The binder, an antibody Fv, covers a surface of a DUF2283 domain-containing protein formed by an N-terminal strand, the loop that follows it, and a helical stretch near the C-terminus. All structures and effects described here are model predictions, untested by experiment.

Target: MRIKLDPESNALHIRFAERPIVESEEVTKGLILDFDDQGRVVGLEILNVSEQFSPEDLQSIQEERPSFNKQD

Starting design: VH: QVQLVESGGGLVKPGGSLRLSCAASGFTFSDYYMSWVRQAPGKGLEWVGRIKTKADSYTTDYAAPVKGRFTFSRDDSKNTLYLQMSSLKTEDTALYYCTTLDGIYDIFDDDSGYWGQGTLVTVSS VL: DIQMTQSPSSLSASVGDRVTITCRASQSVEMDLNWYQQKPGKAPKFLIYAAVLLAGGVPSRFRGSGSGTDFTLTISSLQPEDFATYYCQQGKSRPSTFGQGTKVEIK

This is the structural model for those sequences.
Amino acid sequence: MRIKLDPESNALHIRFAERPIVESEEVTKGLILDFDDQGRVVGLEILNVSEQFSPEDLQSIQEERPSFNKQD
Amino acid sequence: QVQLVESGGGLVKPGGSLRLSCAASGFTFSDYYMSWVRQAPGKGLEWVGRIKTKADSYTTDYAAPVKGRFTFSRDDSKNTLYLQMSSLKTEDTALYYCTTLDGIYDIFDDDSGYWGQGTLVTVSS
Amino acid sequence: DIQMTQSPSSLSASVGDRVTITCRASQSVEMDLNWYQQKPGKAPKFLIYAAVLLAGGVPSRFRGSGSGTDFTLTISSLQPEDFATYYCQQGKSRPSTFGQGTKVEIK
């Protein structure tokens, strides 16, 4: 599971699976679903992310990542 | 271990040319936008430009002072970024860094922007 | 071009102090604002991206805030290794531009 932030485009890309994206559909303004070759959802794209999320929301999302810091 | 190693800097007279290289290792170079940033002695950081990836047709953007004189290229098979400089001026004197800034970030990974240690270009009579 | 103005240009602080650096953009850069740390003779180090997110390996005492035109970098308890020059940088508009830097010195 990967969450990619593209600040230049003001977009957030959530990838649920690594299967290739075959088709994409904007289901409502600023929300795009990505599908594999079997019509299963593999990703979500959120546009205008600075309008959709507060800075605190983004920080909370980052804080949910698995911890590796104790091993280093 | 991520490394960016710049080379090709040196002393050159005004009007001259140089080609800088940046050798990358420890990450998937072809997935990253690559940038050049320069720093004149005792001065701040100045963005020089950026080259995107194959997915973006390797499009480039340049700062105004270097546009038309500097050309970025990359060879993804050699993990190498290039800066071709021509018509060099004394104000181009700086330490030139290659870096992965201005990219797309995976907020769940501990990925960080990577910087080389720089290569010095001195343009002097 | 988008101009980035940092304040202050320099400051003196003691270990343990709370330090605040501001960065103002001449027009909105939305969230595309980064912070870098540079020590003398070293390459810059990436600290903060998207105004508020920590780069990998950056201690939690560093915090970014703001959006649009007004941004802040805060160090909650200054450590000896934090004495450096800090730069903000916008990537929203070409050319990308850096602030002039803020030098944080030991008091």
């Amino acid at each position: 599971m990967r969450i990619k932030l593209d600040p230049e485009s003001n977009a957030l890309h959530i990838r649920f699976a690594e299967r290739p994206i075959v088709e994409s559909e904007e289901v409502t303004k600023g929300l795009i679903l990505d599908f594999d070759d079997q019509g299963r959802v593999v990703g979500l794209e959120i546009l205008n992310v600075s309008e959709q999320f507060s800075p605190e929301d983004l920080q909370s999302i980052q804080e949910e990542r698995p911890s590796f810091n104790k091993q280093d | 271990q991520v490394q960016l190693v710049e080379s090709g800097g040196g002393l050159v007279k005004p009007g001259g040319s140089l080609r800088l290289s940046c050798a990358a290792s420890g990450f998937t170079f072809s997935d990253y936008y690559m940038s050049w940033v320069r720093q004149a002695p005792g001065k701040g950081l100045e963005w020089v430009g950026r080259i995107k990836t194959k997915a973006d047709s390797y499009t480039t953007d340049y700062a105004a002072p270097v546009k038309g004189r500097f050309t970025f290229s990359r060879d993804d098979s050699k993990n190498t970024l290039y800066l071709q400089m021509s018509s060099l001026k004394t104000e181009d004197t700086a330490l030139y860094y290659c870096t992965t800034l201005d990219g797309i970030y995976d907020i769940f990974d501990d990925d960080s922007g990577y910087w080389g240690q720089g290569t010095l270009v001195t343009v002097s009579s | 071009d988008i101009q980035m103005t940092q304040s202050p240009s320099s400051l003196s602080a003691s270990v343990g102090d709370r330090v605040t650096i501001t960065c103002r953009a001449s027009q909105s850069v939305e969230m595309d604002l980064n912070w870098y740390q540079q020590k003398p003779g070293k390459a810059p180090k990436f600290l903060i991206y998207a105004a508020v997110l920590l780069a990998g390996g950056v201690p939690s005492r560093f915090r970014g805030s703001g959006s649009g035109t007004d941004f802040t970098l805060t160090i909650s308890s200054l450590q000896p290794e934090d004495f450096a020059t800090y730069y903000c940088q916008q990537g929203k508009s070409r050319p990308s531009t850096f602030g002039q830097g803020t030098k944080v010195e030991i008091k």

Binder residues are marked HC (heavy chain) or LC (light chain) and numbered sequentially along each chain; unmarked residues belong to the target. Initially, CDR-H3 pairs with the strand at I3 and L5, HC R50 and LC R94 form salt bridges with E8, and CDR-L2 rests against the helix from P55 to Q62. Each mutant is compared with the baseline, the best design so far.

## Mutant 1

This mutant combines HC G103F, LC Y49R and LC L53V. The glycine grazes P7, the framework tyrosine hydrogen-bonds to Q62, and the leucine lies against L58, Q59 and Q62.

With these mutations, predicted affinity falls sharply. No reliable binding mode emerges, so the cause cannot be traced, and the baseline stays.

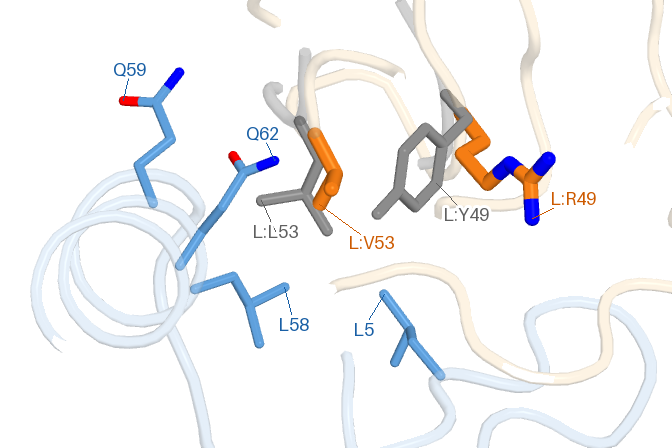
LC L53V and Y49R near L5, L58, Q59 and Q62, with old side chains gray, new ones orange and target residues blue. Only one of the repeated predictions is pictured each time, with dashes for its possible hydrogen bonds; a bond that most other predictions lack is treated as absent in the text.

## Mutant 2

HC I107L changes a residue that pairs with the I3 backbone and contacts I3 and I61. LC V52T changes one that touches P55 and Q59 and hydrogen-bonds to Q59 through its backbone.

Adding the pair should leave binding about the same, and it is not kept. Both backbone bonds survive. The leucine exchanges I61 for L5 and adds a backbone bond to R65, while the threonine loses packing on Q59. Gains and losses plausibly cancel.

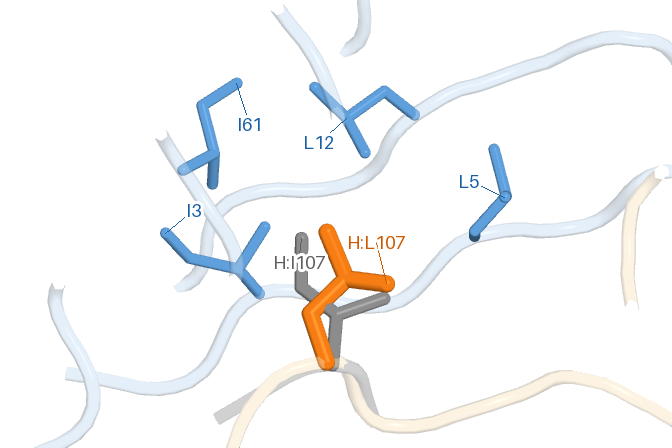
HC I107L among I3, L5, L12 and I61.

## Mutant 3

HC G103D puts a charge beside P7, LC L53G removes the side chain covering L58, Q59 and Q62, and LC L54V alters a residue whose backbone bonds to Q62.

Applied to the baseline, the set is predicted to disfavor binding strongly and is dropped. The complex cannot be modelled with confidence, though stripping nonpolar cover from the helix may contribute.

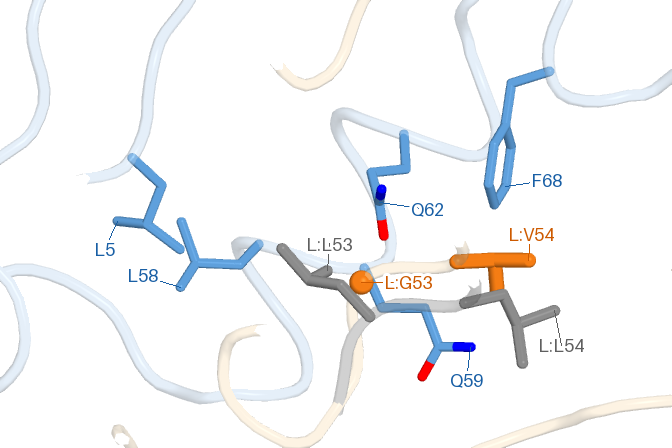
LC L53G and L54V near L58, Q59 and Q62.

## Mutant 4

HC F108Q replaces a ring touching I3, I61 and R65. It comes with LC A50W, at a position that just reaches L5 and P7, and LC A55D, at one with no lasting contact.

Predicted affinity rises, making this the baseline. The tryptophan spreads over L5, P7, N10 and S50, while LC M31 withdraws from L5, P7 and V49. The glutamine retains I3 and R65, the aspartate makes no steady contact, and HC K52 gains a salt bridge to E8. Filling the space beside the alanine is a likely benefit, though no mutation is isolated.

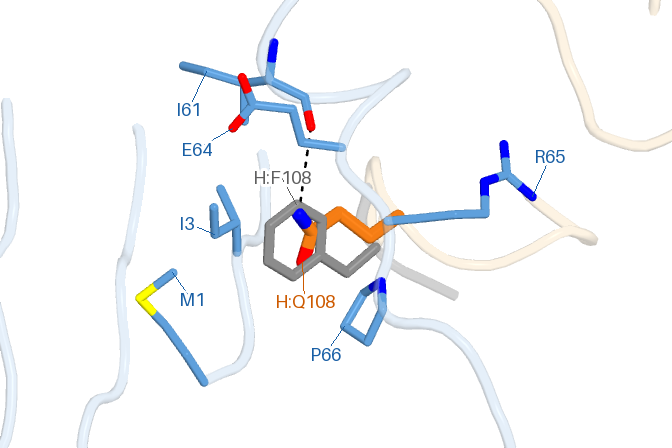
HC F108Q near I3, I61, E64 and R65.

## Mutant 5

HC G103A, HC Q108K and LC L53W alter, respectively, the marginal contact with P7, the packing on I3 and R65, and the cover over L58, Q59 and Q62.

Adding them should weaken binding, so the baseline stands. The lysine bonds to the M1 backbone and the tryptophan reaches L5, but the LC Y49 bond to Q62 and the LC R94 salt bridge to E8 disappear. The larger ring may unsettle its neighbors.

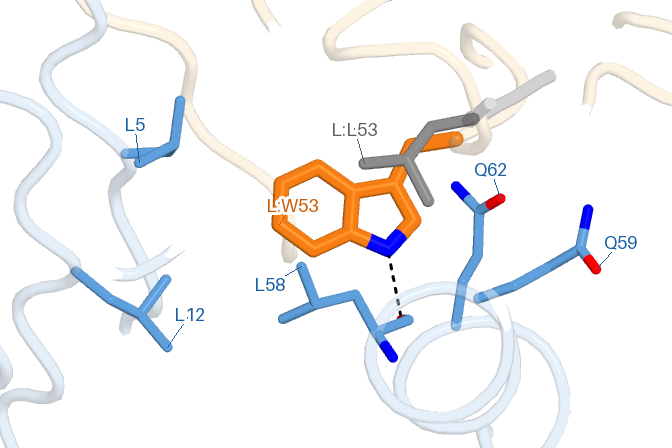
LC L53W near L5, L58, Q59 and Q62.

## Mutant 6

HC I104S and HC I107R make strand-facing residues polar; the first isoleucine contacts K4 and D6, the second I3 and I61. LC L54Q accompanies them, at the backbone bond to Q62.

The combination heavily disfavors binding in the model and is discarded. No trustworthy complex results, but placing an arginine among nonpolar side chains is probably costly.

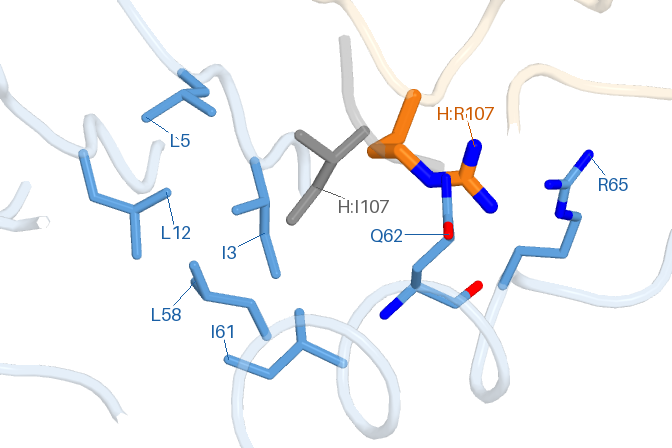
HC I107R, overlaid on the baseline pose, near I3, L5, L12 and I61.

## Mutant 7

HC D110W and LC D32W enlarge residues that only brush R65 and P7, respectively. LC W50L shrinks the ring covering L5, P7, N10 and S50.

With these in place, computed affinity falls, and the baseline is retained. The binder shifts: HC W110 meets I61, Q62 and S67, and LC W32 covers P7, N10, V49 and S50, while LC L50 keeps only L5. Hydrogen bonds from LC Y49 to Q62 and LC V52 to Q59 are lost. The added packing apparently fails to repay the rearrangement.

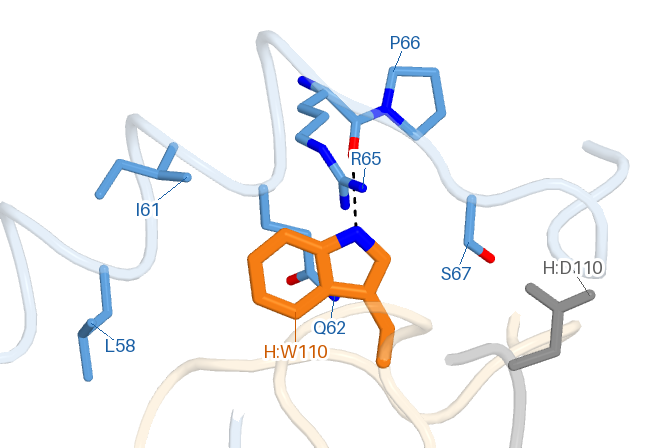
HC D110W near I61, Q62, R65 and S67, with the baseline binder overlaid on the new pose.

## Mutant 8

HC R50Q neutralizes a partner of E8, HC I104G removes the side chain against K4 and D6, and LC D32T changes a residue at the fringe of P7.

These mutations should make binding much weaker and are not kept. The threonine rests on P7, but the glutamine finds no stable partner and the glycine only skims L5 and P7. Losing both charge pairing and strand packing probably explains the drop.

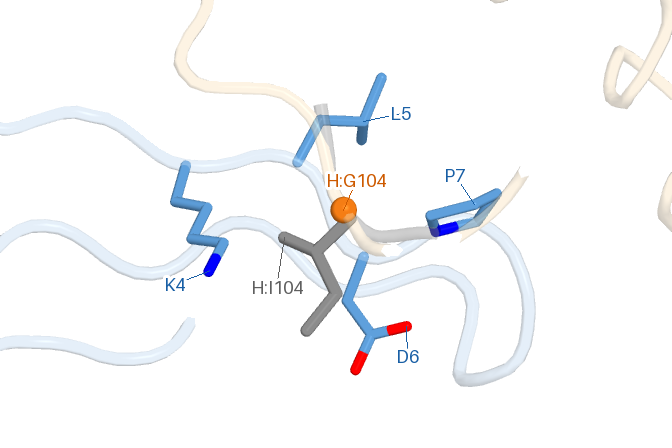
HC I104G beside K4, L5, D6 and P7.

## Mutant 9

HC D110Y replaces the aspartate near R65. LC L53I and LC L54F change the leucines that respectively cover L58, Q59 and Q62 and form a backbone bond to Q62.

Applied to the baseline, they are expected to disfavor binding and are set aside. The phenylalanine preserves the backbone bond and the tyrosine grazes Q62, but the isoleucine holds only Q62, and LC Y49 loses its hydrogen bond. Leucine's shape may fit this helix better than its isomer's.

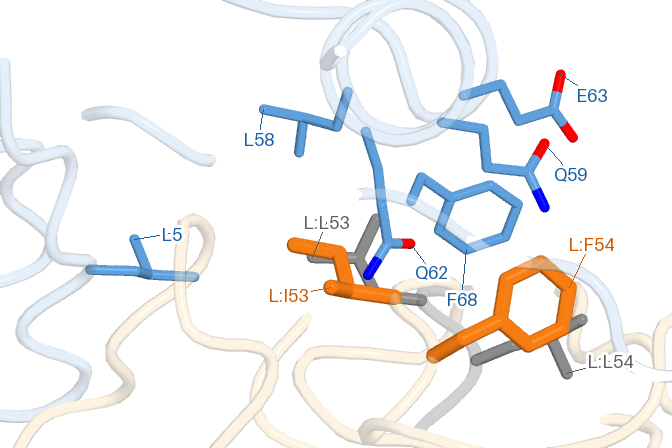
LC L53I and L54F near L58, Q59 and Q62.

## Mutant 10

HC I107L and LC V52T return on the baseline from mutant 4, where the isoleucine still contacts I3 and I61, and the valine P55 and Q59.

With the pair introduced, predicted affinity rises, and this becomes the baseline. The leucine adds L5 while keeping I3 and I61, the threonine retains P55 and the backbone bond to Q59, and HC D106 gains a salt bridge to R2. The contrast with mutant 2 suggests that the surroundings decide whether leucine can span this nonpolar patch.

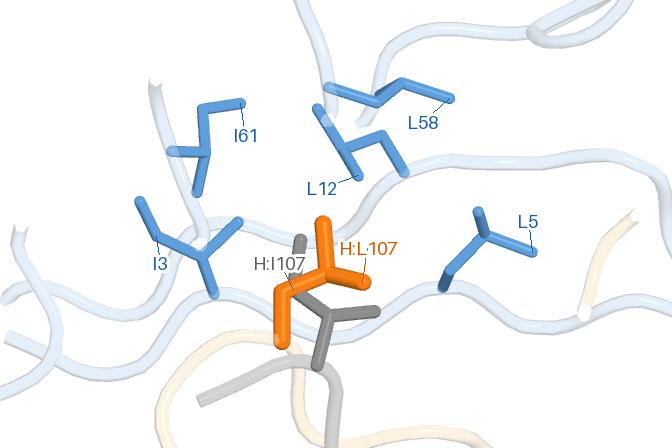
HC I107L among I3, L5, L12 and I61.

## Mutant 11

HC L107I reverts the residue spanning I3, L5 and I61. LC T52L replaces the threonine that touches P55 and bonds to Q59.

The changes should loosen binding, leaving the baseline in place. The isoleucine packs only on I3, and HC D106 loses R2 and K4. LC L52 touches P55 and Q59 but lacks the backbone bond. Either site could be responsible.

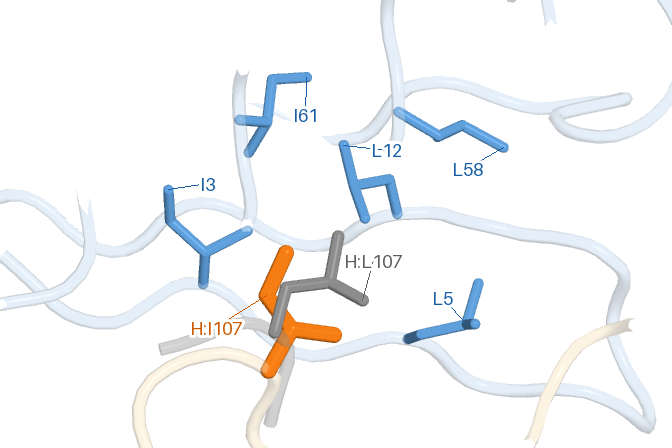
HC L107I among I3, L5, L12 and I61.

## Mutant 12

HC D106W replaces the aspartate that pairs with R2 and touches K4. LC E30Y lies at the margin of N10 and S50, and LC L54Y at the backbone bond to Q62.

The set is predicted to favor binding and is carried forward. The tryptophan lies along R2, I3 and K4, LC Y54 adds a backbone bond to R65, and LC Y30 stays peripheral. HC Q108 now bonds to E64, and HC D110 engages P66 and S67. A closer fit around the helix end may contribute.

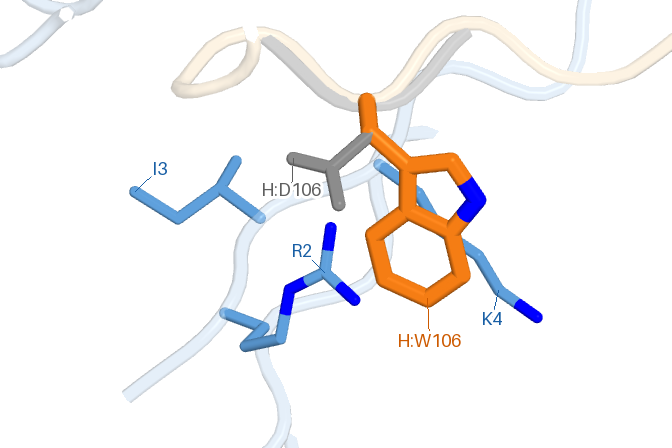
HC D106W over R2, I3 and K4.

## Mutant 13

HC W106D reverts the ring on R2, I3 and K4, while LC Y54F removes the hydroxyl from a residue whose backbone bonds to Q62 and R65.

With both introduced, computed affinity holds roughly steady, and the baseline stays. The aspartate recovers its R2 salt bridge, and the phenylalanine keeps its backbone bonds, although LC D55 loses one to R65. Charge pairing and ring packing seem comparably useful here, so the tryptophan alone is unlikely to explain the previous gain.

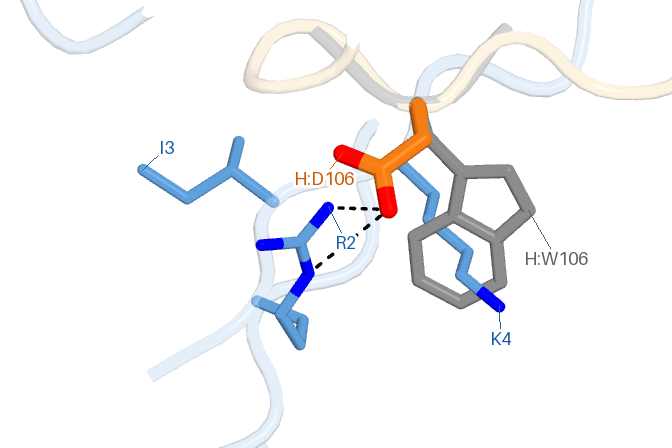
HC W106D beside R2, I3 and K4.

## Mutant 14

HC D109Y removes a salt bridge partner of R2. HC D110R reverses the charge of a residue that touches P66 and hydrogen-bonds to S67, and LC Y54V alters the position bonded to Q62 and R65.

Adding these should weaken binding greatly, and they are dropped. The model finds no dependable arrangement; a more positive loop may be unwelcome near R2 and R65.

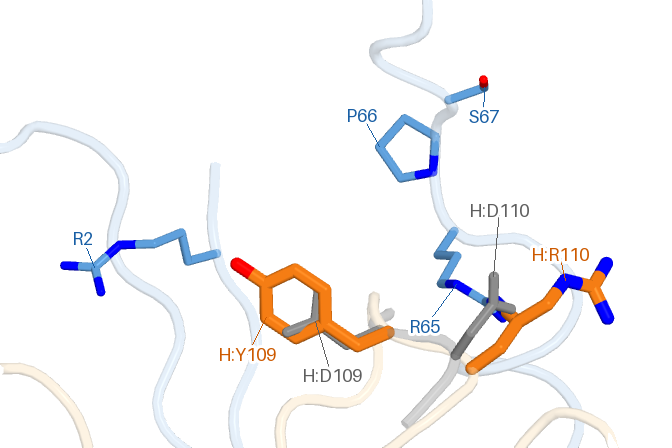
HC D110R and D109Y near R2, R65, P66 and S67.

## Mutant 15

HC L107P changes the residue that pairs with I3 and contacts L5 and I61. HC D109R reverses the charge facing R2, and LC Y49A removes the side chain bonded to Q62.

Together they are predicted to disfavor binding severely and are not retained. With no credible complex, the causes remain inferences: proline lacks the amide hydrogen used in strand pairing, and arginine could repel R2.

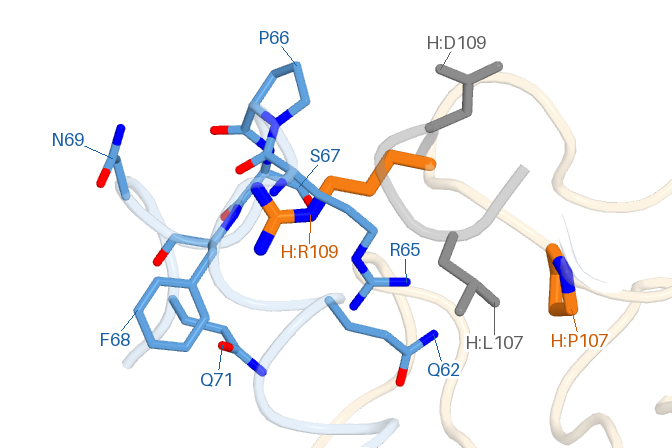
HC L107P and D109R, overlaid on the baseline pose, with Q62, R65, P66 and S67 shown.

## What the target wants

The best design is mutant 12, carrying HC D106W, I107L and F108Q with LC E30Y, A50W, V52T, L54Y and A55D. It is predicted to bind far better than the starting design, with moderate confidence in the interface.

Final design: VH: QVQLVESGGGLVKPGGSLRLSCAASGFTFSDYYMSWVRQAPGKGLEWVGRIKTKADSYTTDYAAPVKGRFTFSRDDSKNTLYLQMSSLKTEDTALYYCTTLDGIYWLQDDDSGYWGQGTLVTVSS VL: DIQMTQSPSSLSASVGDRVTITCRASQSVYMDLNWYQQKPGKAPKFLIYWATLYDGGVPSRFRGSGSGTDFTLTISSLQPEDFATYYCQQGKSRPSTFGQGTKVEIK

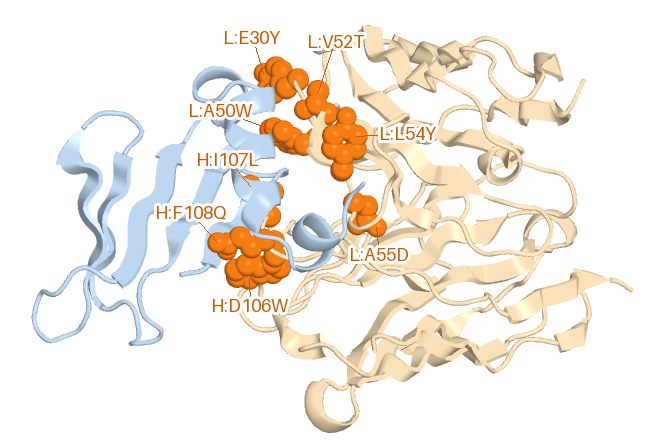
The final complex, with the target pale blue, the binder pale orange and mutated side chains as orange spheres.

The predictions favor a CDR-H3 that pairs with the target strand through the backbones of HC Y105 and L107, backed by nonpolar side chains at HC 104 and 107. HC 106 accepts tryptophan or aspartate. Charges are best kept complementary, with HC R50 and K52 facing E8 and HC D109 facing R2, while polar HC Q108 and D110 meet E64 and S67.

On the light chain, the models favor a broad aromatic at LC 50 over L5 and P7, leucine at LC 53 against the helix, and LC Y49 bonded to Q62. LC T52 and an aromatic at LC 54 hold the helix by backbone hydrogen bonds.

Changes to avoid include replacing HC G103 or LC L53, shrinking HC I104, putting proline or arginine at HC 107, and removing the acids at HC 109 and 110. These appear only in combination with other mutations, so each caution is provisional.